# A nanobody against the flagellar rod protein FlgC

The target was the flagellar basal-body rod protein FlgC.

Target sequence: MKWGRGMLKFFALFNILAITSYAGEGDSLSSAIAISAAGMRAQNERLKIITQNIANSEVTGANPNEDPYRRKQIIFKNVYNDNLKAVTVKVDRITPDKSDFILKYEPNHPAADANGYVKYPNINNVIESVDAKEAQRTFEANLSAMEIARANQSKIIDLMR

Starting nanobody, numbered sequentially rather than by an antibody scheme: DVQLVESGGGLVQPGGSLRLSCAASGRTFSDFSMGWFRQAPGKEREFIGAIFRGDGFTYYALSEYGRFTISRDNSKNTLYLQMNSLRPEDTAVYYCAALRGFSVLKAESYDYWGQGTLVTVSS

Here is the predicted structure of the unmutated complex.
């Protein structure tokens, strides 16, 4: 019997950092590849969660006392990797979004309450679709950064022969 | 050099499923990232998805997420595309392609292409 008001956790949008001159060229290129790959994986996991939310956006309960599908949200964390001497992004957890469900007036629906209202998932498909496009763009930016770093690494290896 | 041959195309009804295969010959199949593309009549070639060389990480065009699955069998040098919930707008020639690098999103980055296999989705 307790109602905790959970504060909405702020989603940190993580963009891949541009490669800087903090480390030597070889160490920098290896770190850039690893940072970019971690960013790509993070955004692909974000895309999986977003597409699950979109696919379930109309899933109500079977009766008025059963909650509908609840939006999932993904939380990222930054992790220092001692072998890389660099910070990479990882999935921290996947957690339910505790915001209120959407109420719709549908008195003939099996899940309608005594007032005729049905609880629908706390999902706005327009917002989810925009988030999916942002995740896709961020994935592509990380892929581009990784491609550049791998191409430069290849050139350095060829020169060292 | 690697040669790629697609198969498994054909006529399927809306809502149906189809599995495409891409047989690779020549160099070691595992050295390549692999992609699937399609081209409908009068349209530009469209990226469907890819599987990266190495750890086999997969990435799909947003519109195809959840309907299509890419896999590879290195023992048979074969790439697969499992297509579910097919619609008439999926009608196209489907191509597999290979590249040594990681630029899987850009068709111009792929060095080797199959001849394509036609998929027709209609009643």

Every structure and binding outcome described here was computed, and none was measured.

## Position 102 in CDR3

The first design put glycine in place of the nanobody's Phe102, whose ring lay against Met146 and Arg150 on a target helix. The mutation was predicted to diminish binding, and the starting sequence remained the baseline. The variant could not be placed reliably on FlgC, so its contacts were unknown. Glycine probably cost both the ring's packing and some of the loop's rigidity.

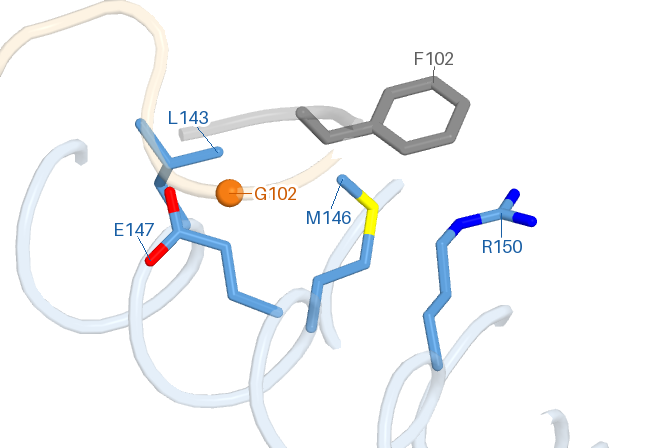
Glycine (orange) in place of Phe102 (gray), laid onto the earlier design's pose, with target residues Leu143, Met146, Glu147 and Arg150 in blue. Dashes in these pictures mark polar contacts in a single prediction; the text counts only contacts that most of the models share.

Next came tryptophan in place of the same Phe102, opposite the target's Met146 and Arg150. The modelled interaction got stronger, and this design became the baseline. Trp102 kept both partners. Its broader ring system may have covered the methionine and the long arginine side chain more fully.

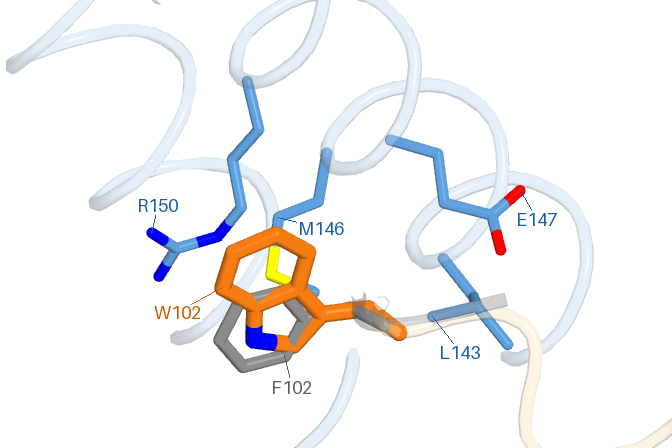
Tryptophan in place of Phe102, with target residues Leu143, Met146, Glu147 and Arg150.

## CDR2 and CDR3 along the target helices

Alanine was then put in place of Thr58, a CDR2 residue whose backbone formed a hydrogen bond with the target's Asn44. This was a predicted gain, and Ala58 joined Trp102 in the baseline. The backbone bond persisted, so the residue's own contacts did not explain the result. A smaller side chain may have let neighbouring residues settle better against FlgC.

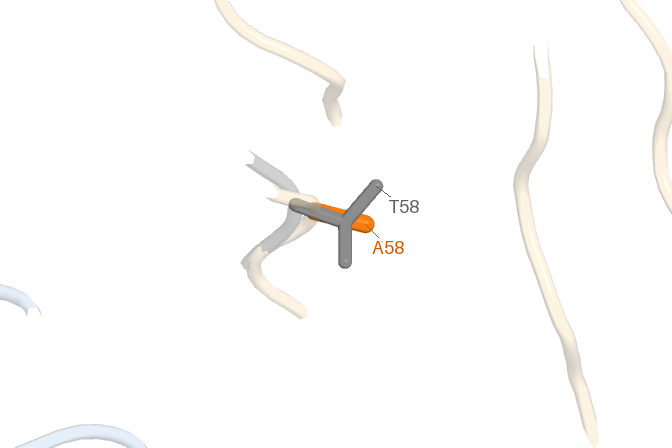
Alanine in place of Thr58, with no target residue near enough to be drawn.

Another design combined threonine in place of Met34, tyrosine in place of Trp102 and valine in place of Leu105. Met34, in CDR1, had no lasting contact with FlgC. Trp102 rested on the target's Met146 and Arg150, and Leu105 on its Glu140 and Leu143. Together the mutations were expected to reduce affinity sharply, and none was kept.

Thr34 also stayed out of the interface. Tyr102 touched the target's Leu143, Met146, Glu147 and Arg150, with a hydrogen bond to Arg150 and a backbone hydrogen bond to Glu147, while Val105 only grazed Glu140. Extra contacts at one position thus did not ensure a better design. Lost packing at position 105 or a disturbed nanobody core at position 34 could have outweighed them, but no mutation could be singled out.

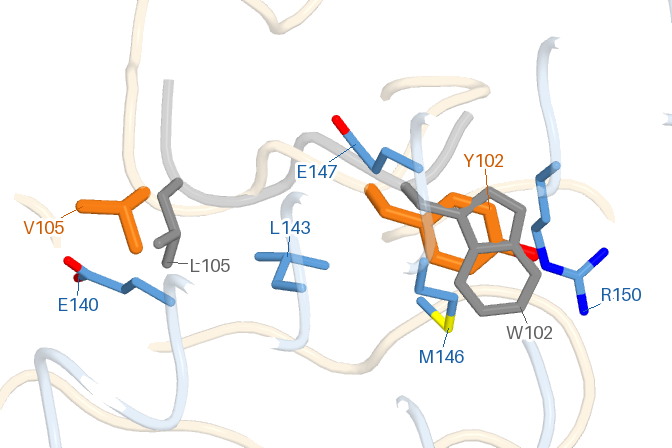
Tyrosine in place of Trp102 and valine in place of Leu105, with target residues Glu140, Leu143, Met146, Glu147 and Arg150.

The next design carried isoleucine in place of Phe57, arginine in place of Ser103 and methionine in place of Leu105. Phe57 had lain across the target's Met40, Arg41, Asn44 and Phe139. Ser103 had made hydrogen bonds to the target's Glu147, and Leu105 had covered its Glu140 and Leu143. This was a poorer predicted binder, so the baseline stood.

Ile57 reached the target's Ala37 and kept its other partners except Asn44. Arg103 found no stable partner, Met105 merely brushed the target's Glu140, and Trp102 added a contact with its Glu147. The loss may have come from the looser hold of positions 103 and 105, although the missing ring at 57 could also have contributed.

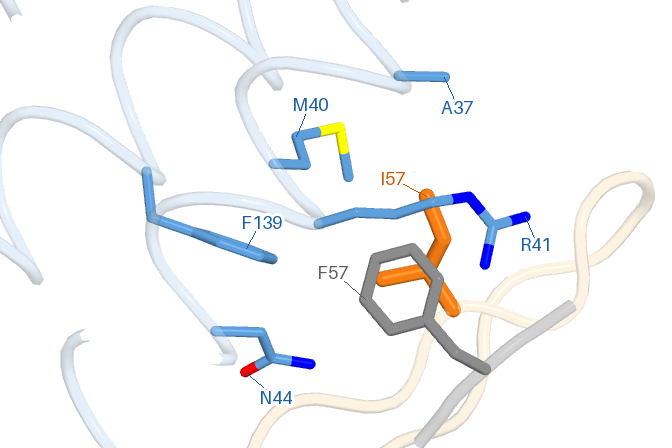
Isoleucine in place of Phe57, with target residues Ala37, Met40, Arg41, Asn44 and Phe139.

## CDR2 around the target's Phe139

Leucine was tried in place of Phe52, which sat on a hydrophobic patch formed by the target's Met40, Phe139 and Leu143. The predicted loss was large, and phenylalanine stayed. Leu52 scarcely reached Met40 and Leu143 and no longer met Phe139, which suggested that the patch needed the reach and flat face of a ring as well as a nonpolar surface.

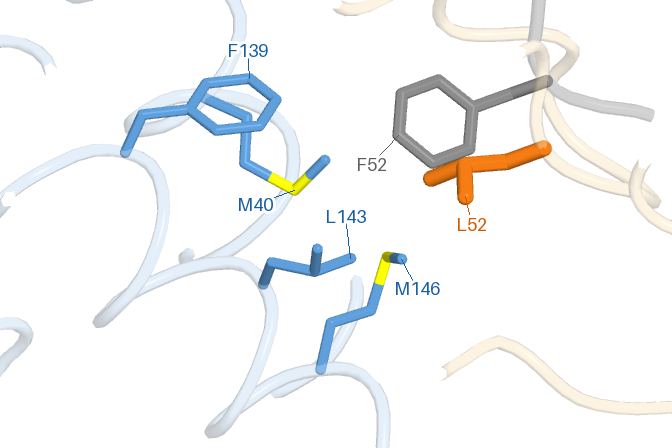
Leucine in place of Phe52, with target residues Met40, Phe139, Leu143 and Met146.

The nanobody's Tyr59 also leaned on the target's Phe139. Tryptophan in place of Tyr59 was predicted to diminish binding and was not retained. Trp59 kept that contact and spread onto the target's Asn44, Leu47 and Gln136, while the nanobody's framework residue Leu62 picked up Leu47 and Gln136. The wider footprint did not account for the loss, though the bulkier ring may have shifted the fit unfavourably.

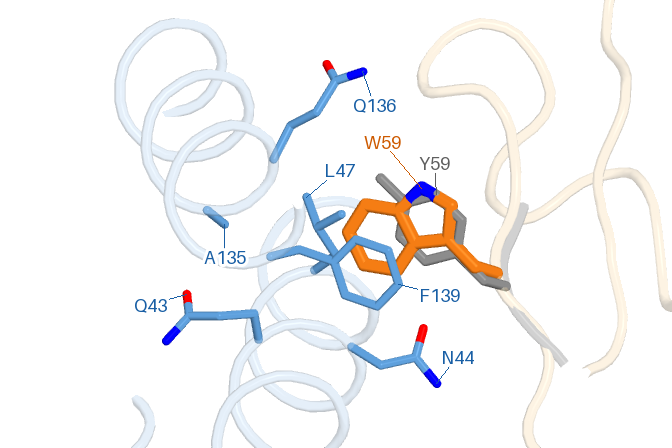
Tryptophan in place of Tyr59, with target residues including Asn44, Leu47, Gln136 and Phe139.

Isoleucine in place of Tyr59 exchanged the ring beside the target's Phe139 for a branched aliphatic group. The modelled interaction got much weaker, and the baseline kept tyrosine. No trustworthy arrangement of the complex emerged, so the loss of ring-to-ring packing was only a plausible explanation.

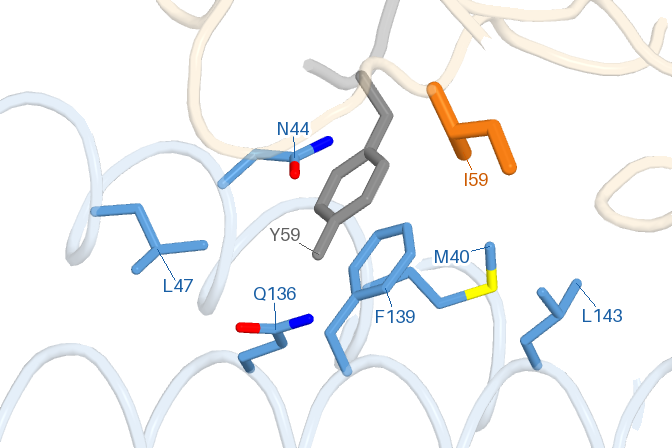
Isoleucine in place of Tyr59, with target residues Met40, Asn44, Leu47, Gln136, Phe139 and Leu143.

Isoleucine was also put in place of Phe52, over the target's Met40, Phe139 and Leu143. The result was a far poorer predicted binder, which was set aside. Of that patch Ile52 held only Met40, although Trp102 gained a contact with the target's Glu147. Like leucine, isoleucine appeared too small to span the patch.

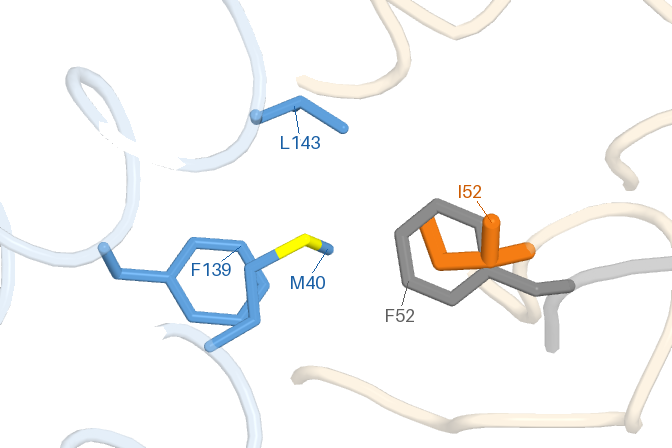
Isoleucine in place of Phe52, with target residues Met40, Phe139 and Leu143.

## CDR1 and the CDR2 backbone

One design altered CDR1 alone, with leucine in place of Phe29, tyrosine in place of Phe32 and asparagine in place of Ser33. None of the old residues touched FlgC consistently. The combination was expected to enhance affinity, and all three mutations entered the baseline. The new residues made no consistent contact either, leaving the gain without a direct explanation. They may have changed how CDR1 supported the adjacent loops, but their separate effects were unknown.

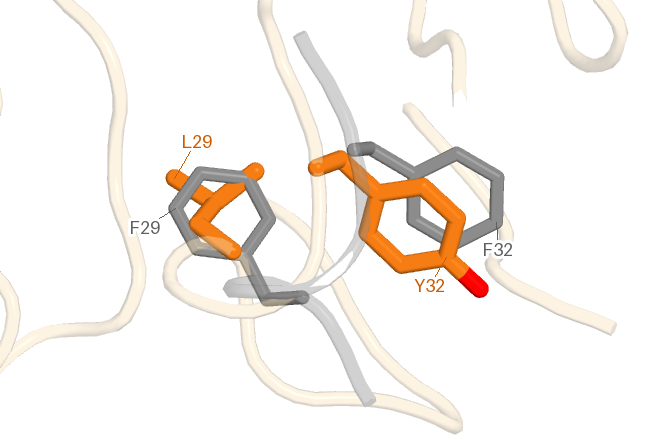
Leucine in place of Phe29 and tyrosine in place of Phe32, with no target residue near enough to be drawn.

Asparagine was then put in place of Ala58, whose backbone bonded to the target's Asn44. A predicted loss followed, and alanine was retained. Asn58 made the same hydrogen bond, so any penalty from its larger, polar side chain was presumably indirect.

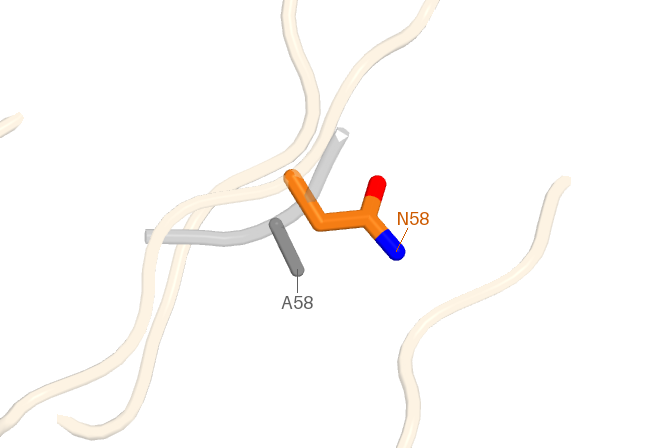
Asparagine in place of Ala58, with no target residue close enough to appear.

Threonine in place of Ala58 restored the starting residue at this backbone link to the target's Asn44. The reversal was expected to reduce affinity and was not carried forward. The hydrogen bond survived again, but the nanobody's Phe52 lost touch with the target's Phe139. This supported the idea that a small residue at 58 helped the nearby rings to seat.

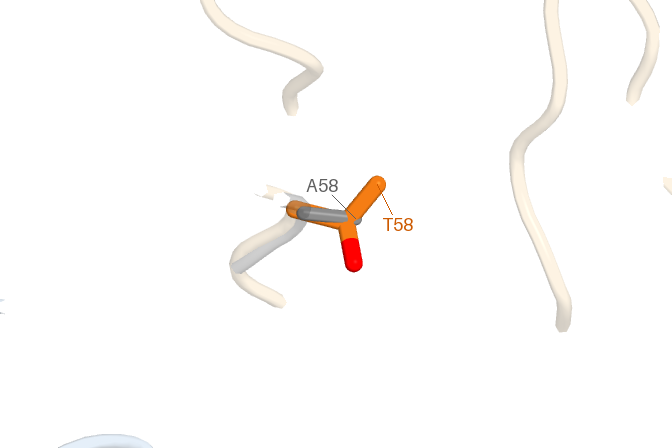
Threonine in place of Ala58, with no target residue within drawing range.

## The loops facing the target's Phe139 to Arg150

Valine was tried in place of Tyr59, which in the current baseline both packed against the target's Phe139 and formed a hydrogen bond with its Glu140. The mutation was predicted to diminish binding greatly and was dropped. Val59 still touched Phe139 but could not make the hydrogen bond, and the nanobody's Phe52 and Phe57 both came away from Phe139. The tyrosine therefore seemed to help hold an entire aromatic cluster in position.

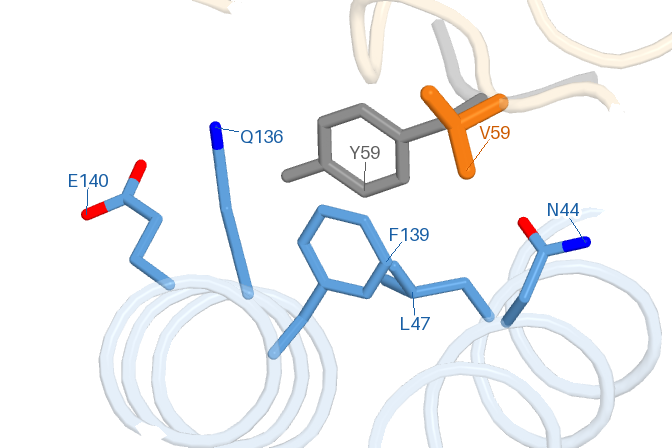
Valine in place of Tyr59, with target residues Asn44, Leu47, Gln136, Phe139 and Glu140.

In CDR3, a design brought together arginine in place of Trp102, arginine in place of Ser103 and valine in place of Leu105. Trp102 had covered the target's Met146 and Arg150, Ser103 by now only skimmed its Glu147, and Leu105 lay on its Glu140 and Leu143. The modelled interaction got far weaker, leaving the baseline unchanged. The variant had no dependable docked position. Two added positive charges near the target's Arg150, along with reduced hydrophobic cover, offered a possible reason, though the effects could not be separated.

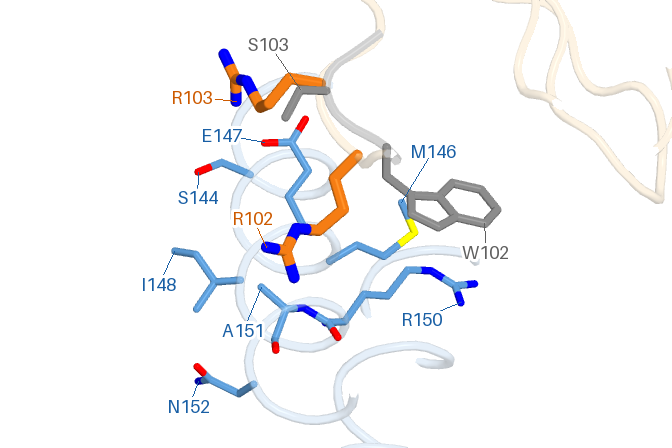
Arginines in place of Trp102 and Ser103, laid onto the earlier design's pose, with target residues including Met146, Glu147 and Arg150.

In CDR2, tryptophan in place of Phe52 was combined with arginine in place of Gly56 and phenylalanine in place of Tyr59. Phe52 had spanned the target's Met40, Phe139 and Leu143, Gly56 had no regular partner, and Tyr59 had engaged the target's Phe139 and Glu140. The outcome was a large predicted loss, and the mutations were discarded.

Trp52 traded the target's Phe139 for its Met146, and Arg56 made no lasting contact. Phe59 stayed on Phe139 but lacked the hydroxyl needed to bond with Glu140. The altered packing, the missing bond or strain from replacing a loop glycine could each have played a part.

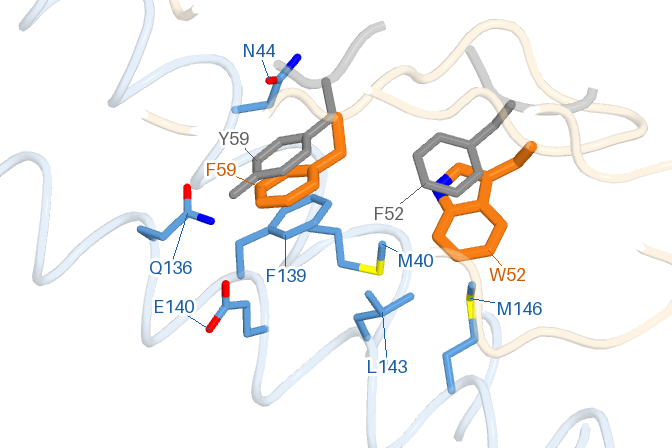
Tryptophan in place of Phe52 and phenylalanine in place of Tyr59, with target residues including Met40, Phe139, Glu140, Leu143 and Met146.

## The whole interface

The best design carried Leu29, Tyr32, Asn33, Ala58 and Trp102. It was a far better predicted binder than the starting nanobody, although its interface was modelled with only moderate confidence.

Final sequence: DVQLVESGGGLVQPGGSLRLSCAASGRTLSDYNMGWFRQAPGKEREFIGAIFRGDGFAYYALSEYGRFTISRDNSKNTLYLQMNSLRPEDTAVYYCAALRGWSVLKAESYDYWGQGTLVTVSS

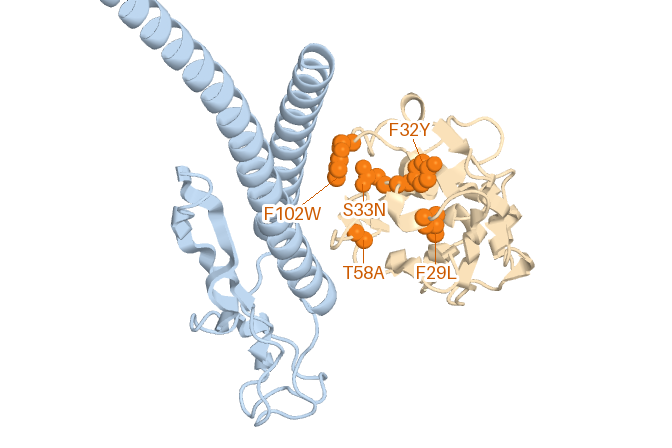
The final complex, with FlgC in pale blue, the nanobody in pale orange and the side chains that differ from the start as orange spheres.

The predictions favoured a binder that met the FlgC helices with aromatic rings of the proper size. The nanobody's Phe52, Phe57 and Tyr59 gathered around the target's Phe139, with Phe52 also bridging its Met40 and Leu143 and Tyr59 bonding to its Glu140. Position 58 bonded to the target's Asn44 through the backbone and did best as alanine. In CDR3, tryptophan at 102 was the preferred cover for the target's Met146 and Arg150.

Leu105 lay on the target's Glu140 and Leu143, but the case for keeping it, like that for Phe57 and Ser103, rested on combined mutations. The CDR1 mutations were likewise favoured only as a set. The framework residues Leu62, on the target's Ala132, and Tyr65, on its Asn44, Leu47 and Thr51, were never varied.

The predictions argued against aliphatic residues at nanobody positions 52 and 59, tryptophan at 59, threonine or asparagine at 58 and glycine at 102. They also disfavoured the combinations that introduced arginine into the contact loops or replaced Leu105.